Side-chain swaps in a minibinder against a methyltransferase DNA-binding domain protein

The target was the methylated-DNA-[protein]-cysteine S-methyltransferase DNA binding domain-containing protein from Alteromonadales.

Target sequence: MIKHVESLSETDKLTPAERIWHTVRLIPPGKVAAYGKIADLAGLPGRARYVGYCLRNLPDSLTLPWHRVLLSSGQIAFKAGTPQAIRQQALLENEHVRVSNNRVNLTEFGWQPSLDVLLHELVF

Starting binder sequence: DDFDYKEFKRLASLFFEAVEKGEKEKAIEYAEAMLKVLAASRRGRRYFPLIARALREEIRERFFNQ

Co-folded model of the target and the binder:
């Protein structure tokens, strides 16, 4: 009988990439978060570039709101005018997030996780 | 990193129960215990300012509402 003993006793039941994907899934529609904030919430401080890598290498089986993740300035990471930047802006505007000059106002649209999310939904 | 995830989640459940029952002193006690668990590990210390502020705001909202 292989209940949950081994998986419950392991400290890293999720890989670093899986923690990042889990964290990104929690961003609500209409809100955004910087790569560094996602890294911090996934327990990977200082790993903002790794967050970018994980989102570029998303398994086909996962659907995540990658469009809600931005640079710390609020800027879309793709160069303005590229197809990728235009698509990300369209996805954000469909959620009523205002994008101006390839940038989102993080004071207005920045995700502030609730206490319930911080205590119950994050994997540290 | 040796963050005590199980103890943290147990304390979080007790905190929310105390808040729901209006038990202010217990809610504060559980919040302080959660912060001690955070302080005990490197990963937990990263979250300490964020969670400390969030806990203070929840206590203020629930026990000092107008």
């Amino acid at each position: 009988m292989i209940k949950h003993v081994e998986s419950l006793s392991e400290t890293d039941k999720l890989t670093p990439a899986e923690r990042i994907w889990h964290t990104v899934r929690l961003i609500p529609p209409g809100k955004v978060a910087a790569y560094g904030k996602i890294a911090d919430l996934a327990g990977l401080p200082g790993r903002a570039r790794y967050v970018g890598y994980c989102l570029r290498n998303l398994p086909d089986s996962l659907t995540l709101p990658w469009h809600r993740v931005l640079l710390s300035s609020g800027q879309i990471a793709f160069k303005a005018g590229t197809p990728q930047a235009i698509r990300q802006q369209a996805l954000l505007e469909n959620e009523h997030v205002r994008v101006s000059n390839n940038r989102v106002n993080l004071t207005e649209f920045g995700w502030q996780p609730s206490l319930d999310v911080l205590l119950h939904e994050l994997v540290f | 990193d040796d963050f005590d995830y199980k103890e943290f989640k147990r304390l979080a459940s007790l905190f929310f129960e105390a808040v729901e029952k209006g038990e202010k002193e217990k809610a504060i006690e559980y919040a302080e215990a959660m912060l001690k668990v955070l302080a005990a590990s490197r990963r937990g210390r990263r979250y300490f300012p964020l969670i400390a502020r969030a806990l203070r705001e929840e206590i203020r909202e629930r026990f000092f509402n107008q």

All structures here were computed, so every effect on binding is a prediction rather than a measurement.

The first candidate carried Y47F in binder helix 3, where the tyrosine had hydrogen-bonded to the backbone of target D40, L41 and G43 and rested against L41 and F124. Computed binding went up, and this became the template, the design on which further swaps were made. F47 lay against target A42, G43, L122 and F124. Without a hydroxyl to satisfy, the ring probably settled better into these largely nonpolar surroundings.

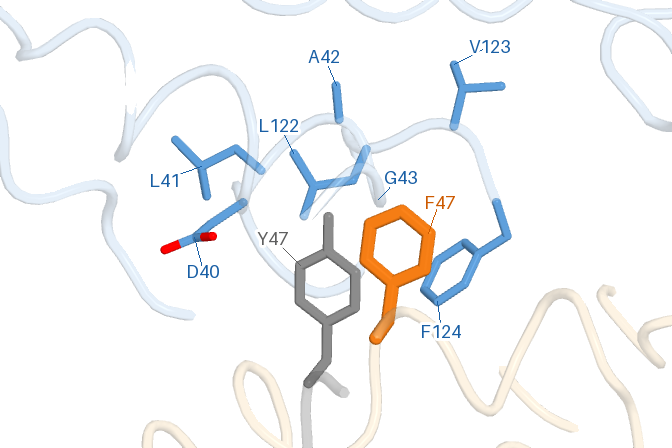
Y47F near target D40 to G43 and L122 to F124, with the old side chain gray, the new one orange and target residues blue. The close-ups each come from a single predicted structure, whose polar contacts are dashed; the text follows the consensus of the predictions, so the two can differ.

The next candidate combined R43Q and I51H in helix 3. R43 had touched target F124 and hydrogen-bonded to its backbone, while I51 had contacted target L118 and L119. The pair came out far behind in the prediction, with no reliable bound arrangement. Either losing arginine or placing polar histidine against leucines could have been responsible.

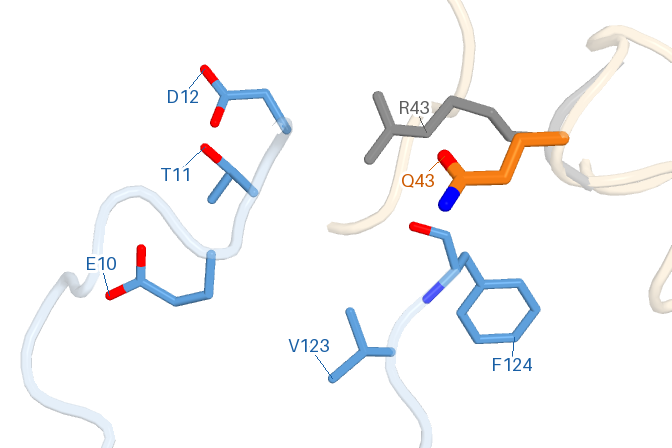
R43Q, overlaid on the earlier pose, near target T11, D12 and F124.

E61K reversed the charge of a helix 3 residue that had no persistent contact with the target. The swap was expected to enhance affinity and joined Y47F in the template. K61 made no lasting contact either, so the interface offered no direct explanation.

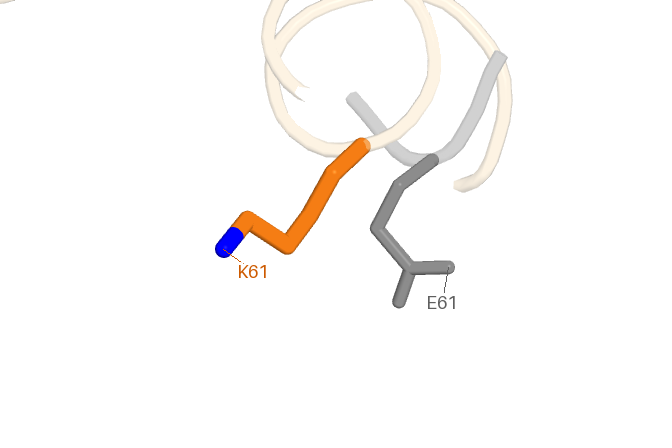
E61K, with no target residue close enough to draw.

R43H replaced the binder arginine that met the backbone of target F124. Computed binding fell sharply, and the template stood. In a shifted pose, H43 touched target P45 and F124, binder R46 paired with target D40, and binder L38 left F124. Histidine, shorter and mostly uncharged, probably could not reproduce arginine's hydrogen bonding.

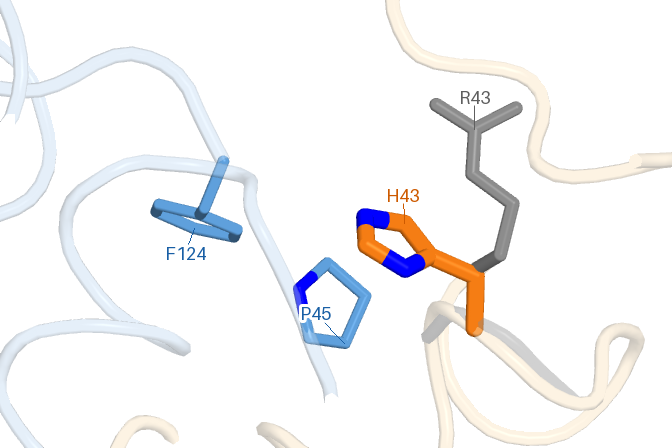
R43H beside target P45 and F124, with the old binder overlaid on the new pose.

E58D shortened a helix 3 glutamate that leaned on target L115. By the model, this candidate was much less likely to bind, and it was dropped. No dependable pose emerged. Since the charge was unchanged, the missing methylene may have mattered, either for reaching L115 or because aspartate supports helices less well.

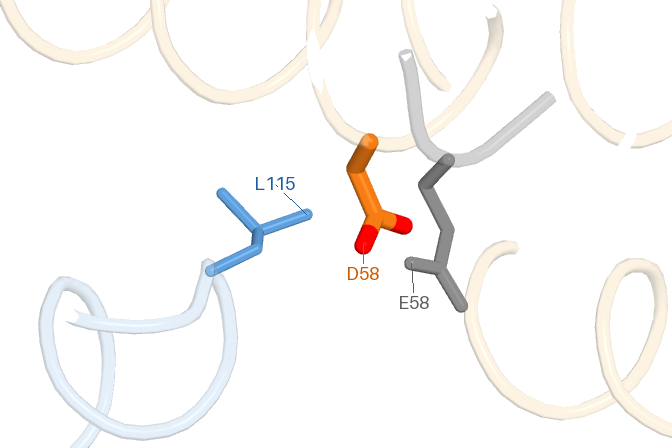
E58D beside target L115.

Y5E and F16L were made together in helix 1. Y5 had contacted target F124 and hydrogen-bonded to its backbone, and F16 had covered target L115, D116, L119 and H120. The candidate came out ahead in the prediction, and both swaps entered the template. E5 formed a salt bridge with target K13, while L16 kept to L115 and L119. Binder R43 also gained a hydrogen bond to the backbone of target T11, and binder R46 a salt bridge with target D12. Charge pairing or a neater hydrophobic fit may have helped, but neither swap was tested alone.

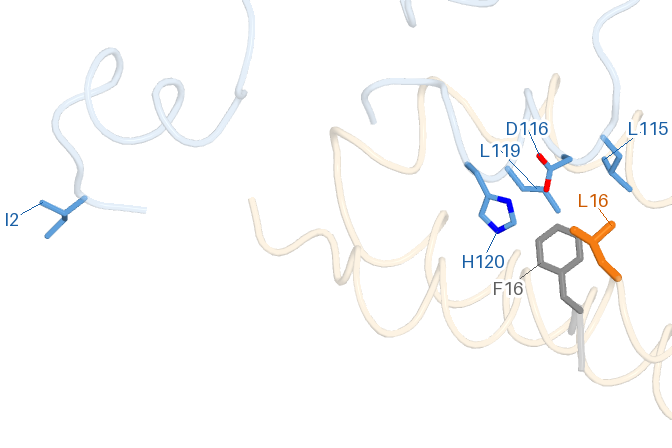
F16L near target L115, D116, L119 and H120.

Another pair joined F3Y, in the binder's opening loop, with F47V. F3 had touched target F124, and F47 had nestled among target A42, G43, L122, V123 and F124. These swaps were expected to reduce affinity greatly and were discarded. Y3 still met F124, but V47 reached nothing else, and the salt bridges to target D12 and K13 disappeared. Valine probably left the ring's space underfilled, although F3Y may have contributed.

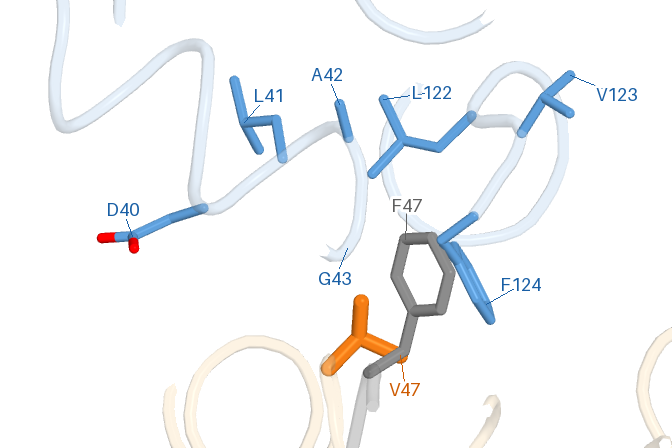
F47V near target D40 to G43 and L122 to F124.

R43K exchanged one positive side chain for another. Binder R43 had hydrogen-bonded to the backbones of target T11 and F124, despite lying near positive K13 and R19. Computed binding went down, so arginine stayed. K43 only grazed target T11 and D12, and binder L38 lost F124. Charge alone seemed insufficient, perhaps because arginine's broad guanidinium group can span acceptors that lysine's amine cannot.

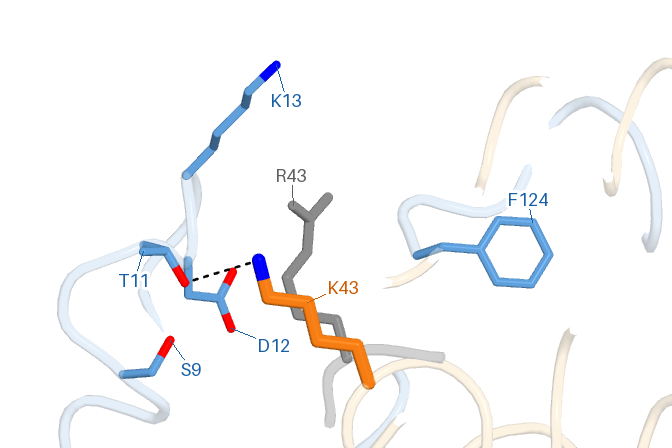
R43K near target T11, D12, K13 and F124.

E58I put a hydrophobic residue where the binder's glutamate met target L115. The prediction placed it far behind the template, without a trustworthy pose. As with aspartate, the position may have missed glutamate's longer side chain, which is unbranched near the backbone.

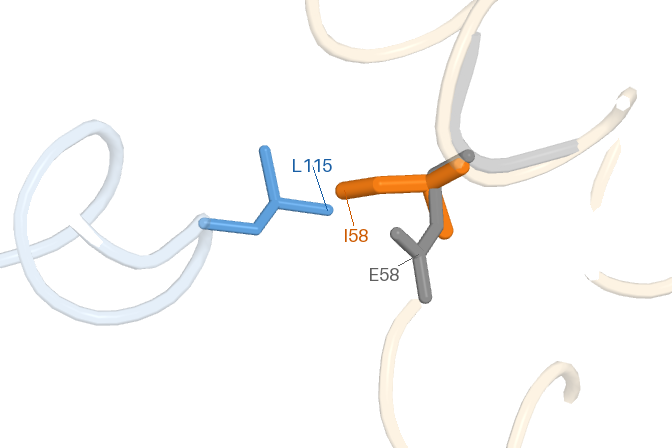
E58I, overlaid on the earlier pose, beside target L115.

R46Q neutralized a helix 3 arginine that paired with target D12, touched G43 and sat near the like charge of R19. Computed binding stayed about level, and the template was kept. Q46 retained G43, but the D12 bridge was gone, as was the one from binder E5 to target K13. Those bridges may have been worth little, or relief of repulsion may have offset their loss.

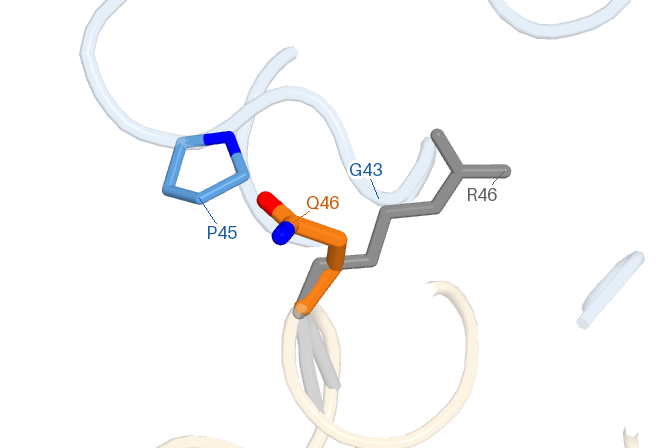
R46Q near target G43 and P45, with the old binder overlaid on the new pose.

R43E reversed the charge of the binder residue linking the backbones of target T11 and F124. The model made this candidate far less likely to bind, and it was set aside. E43 held no stable contact, and both neighboring salt bridges were lost. A carboxylate cannot donate hydrogen bonds as arginine does, which likely outweighed any attraction to target K13 and R19.

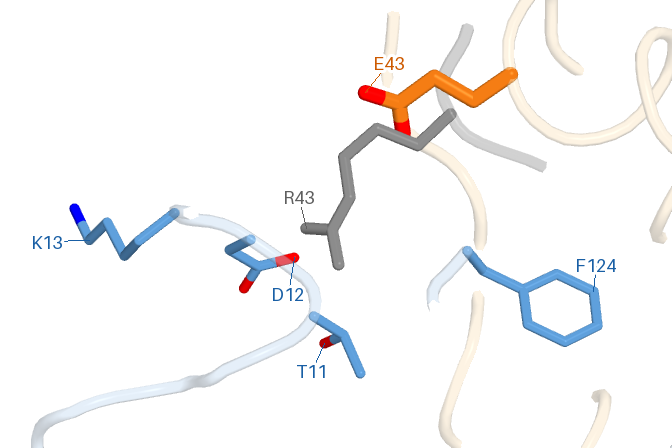
R43E near target T11, D12, K13 and F124.

F3I replaced the binder loop's ring, which rested on target F124. It came out behind in the prediction and was not kept. I3 still touched F124, but binder R43 lost both backbone hydrogen bonds and R46 its bridge to target D12, suggesting an indirect cost.

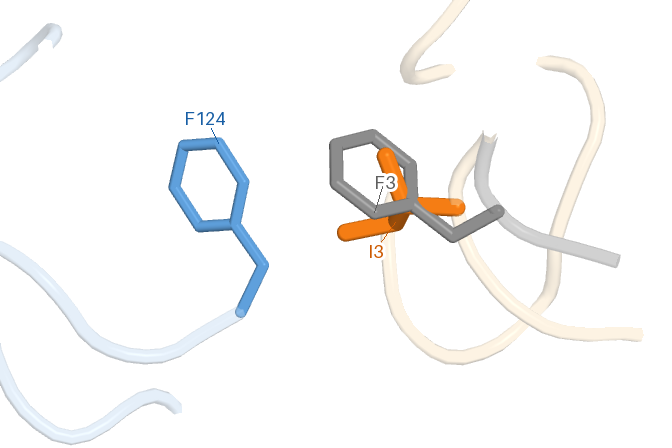
F3I beside target F124, with the old binder overlaid on the new pose.

F3V put a smaller branched residue at the same contact with target F124. Predicted affinity was essentially unchanged, and F3 remained. V3 touched F124, and binder E5 traded target K13 for a hydrogen bond to the F124 backbone. Binder R43 lost target T11 but kept its bond to F124. A ring thus seemed dispensable here, though the contacts did not fully explain why valine fared better than isoleucine.

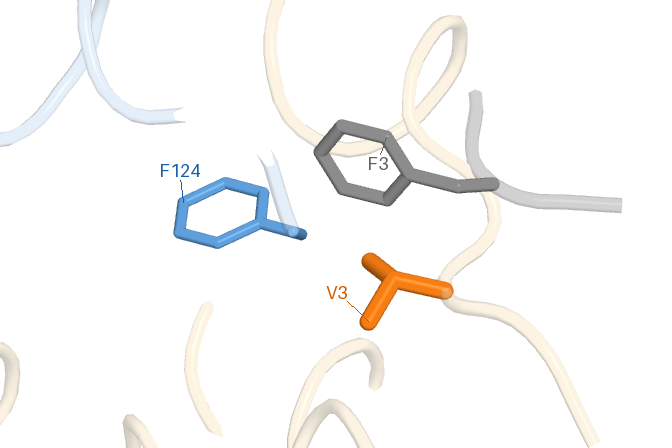
F3V beside target F124.

F47R introduced a charge where the binder's ring lay between target A42 and G43 and the stretch from L122 to F124. The swap was expected to reduce affinity and was left out. R47 hydrogen-bonded to the backbones of target L41, A42 and V123, but approached positive R19, while binder I51 lost target F124 and binder L55 lost L115. As with tyrosine, backbone hydrogen bonds apparently counted for less than phenylalanine's nonpolar fit.

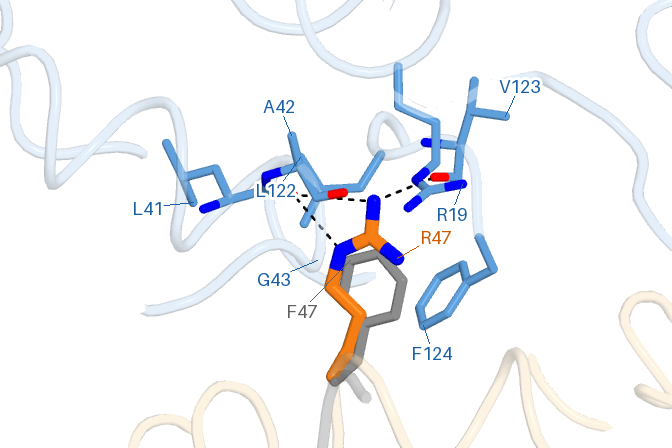
F47R near target R19, L41 to G43 and L122 to F124.

L16V trimmed the helix 1 leucine that contacted target L115 and L119. Computed binding hardly moved, and the template kept leucine. V16 only brushed L119, while binder M34 regained contact with that residue, possibly compensating.

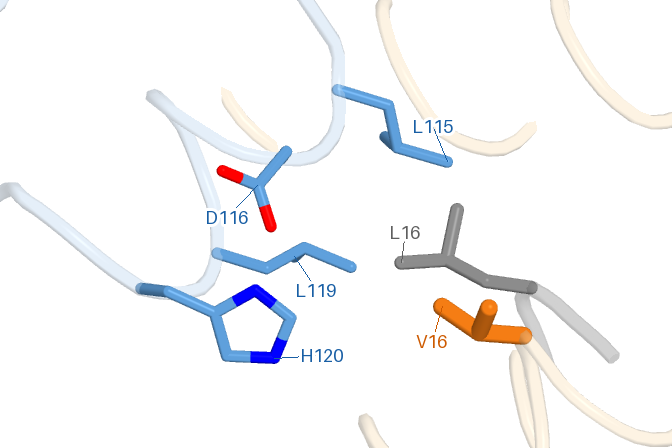
L16V near target L115, D116, L119 and H120.

E5W came with L38D in helix 2. Binder E5 had paired with target K13, and L38 had pressed against target F124. Together the swaps fell far behind in the prediction, and neither was retained. No credible pose was found. Placing a carboxylate against F124 was a plausible cause, but the bulky tryptophan could not be excluded.

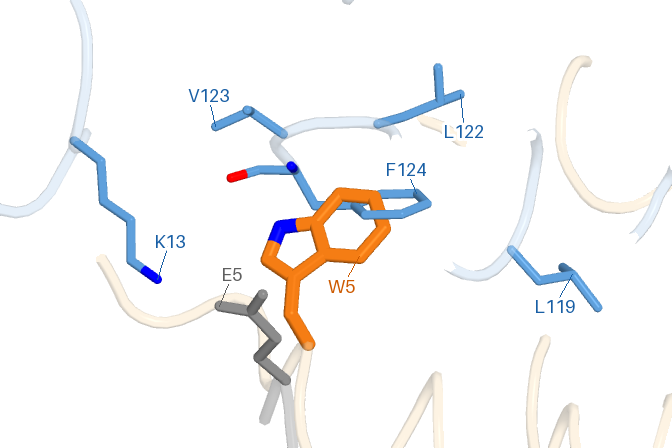
E5W, overlaid on the earlier pose, near target K13, L119 and L122 to F124.

L38V shortened the same binder leucine at target F124 while keeping it nonpolar. Computed binding dropped steeply, leaving the template unchanged. Again the binder could not be placed with confidence. Valine may have lacked the reach, or its branching near the backbone may have unsettled helix 2.

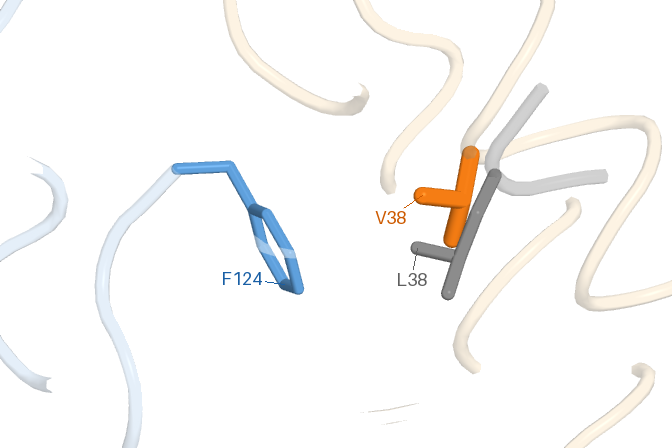
L38V beside target F124.

The best design overall carried Y5E, F16L, Y47F and E61K. It came out far ahead of the start in the prediction, with a confidently modeled interface.

Final binder sequence: DDFDEKEFKRLASLFLEAVEKGEKEKAIEYAEAMLKVLAASRRGRRFFPLIARALREEIRKRFFNQ

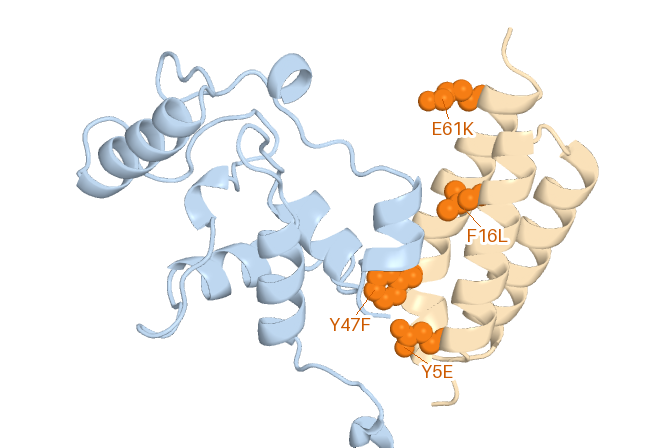
The final complex, with the target pale blue, the binder pale orange, and Y5E, F16L, Y47F and E61K as orange spheres.

The predictions favored a largely nonpolar binder face over target L115, L118, L119 and L122 to F124. Binder F8, A12, F15, L16, I51 and L55 covered the helical leucines, while F3, F8, L38, F47 and I51 gathered around F124. Among the residues tried, the model preferred phenylalanine at binder position 47, arginine at 43 for its backbone hydrogen bonds, leucine at 38 and glutamate at 58. Lysine at 61 was favored without a visible contact. Positions 3 and 16 tolerated valine and 46 tolerated glutamine, and the salt bridges appeared negotiable. The predictions argued against replacing R43 even with lysine, putting polar groups at 47, using isoleucine at 3, or shortening the reach of positions 38 and 58.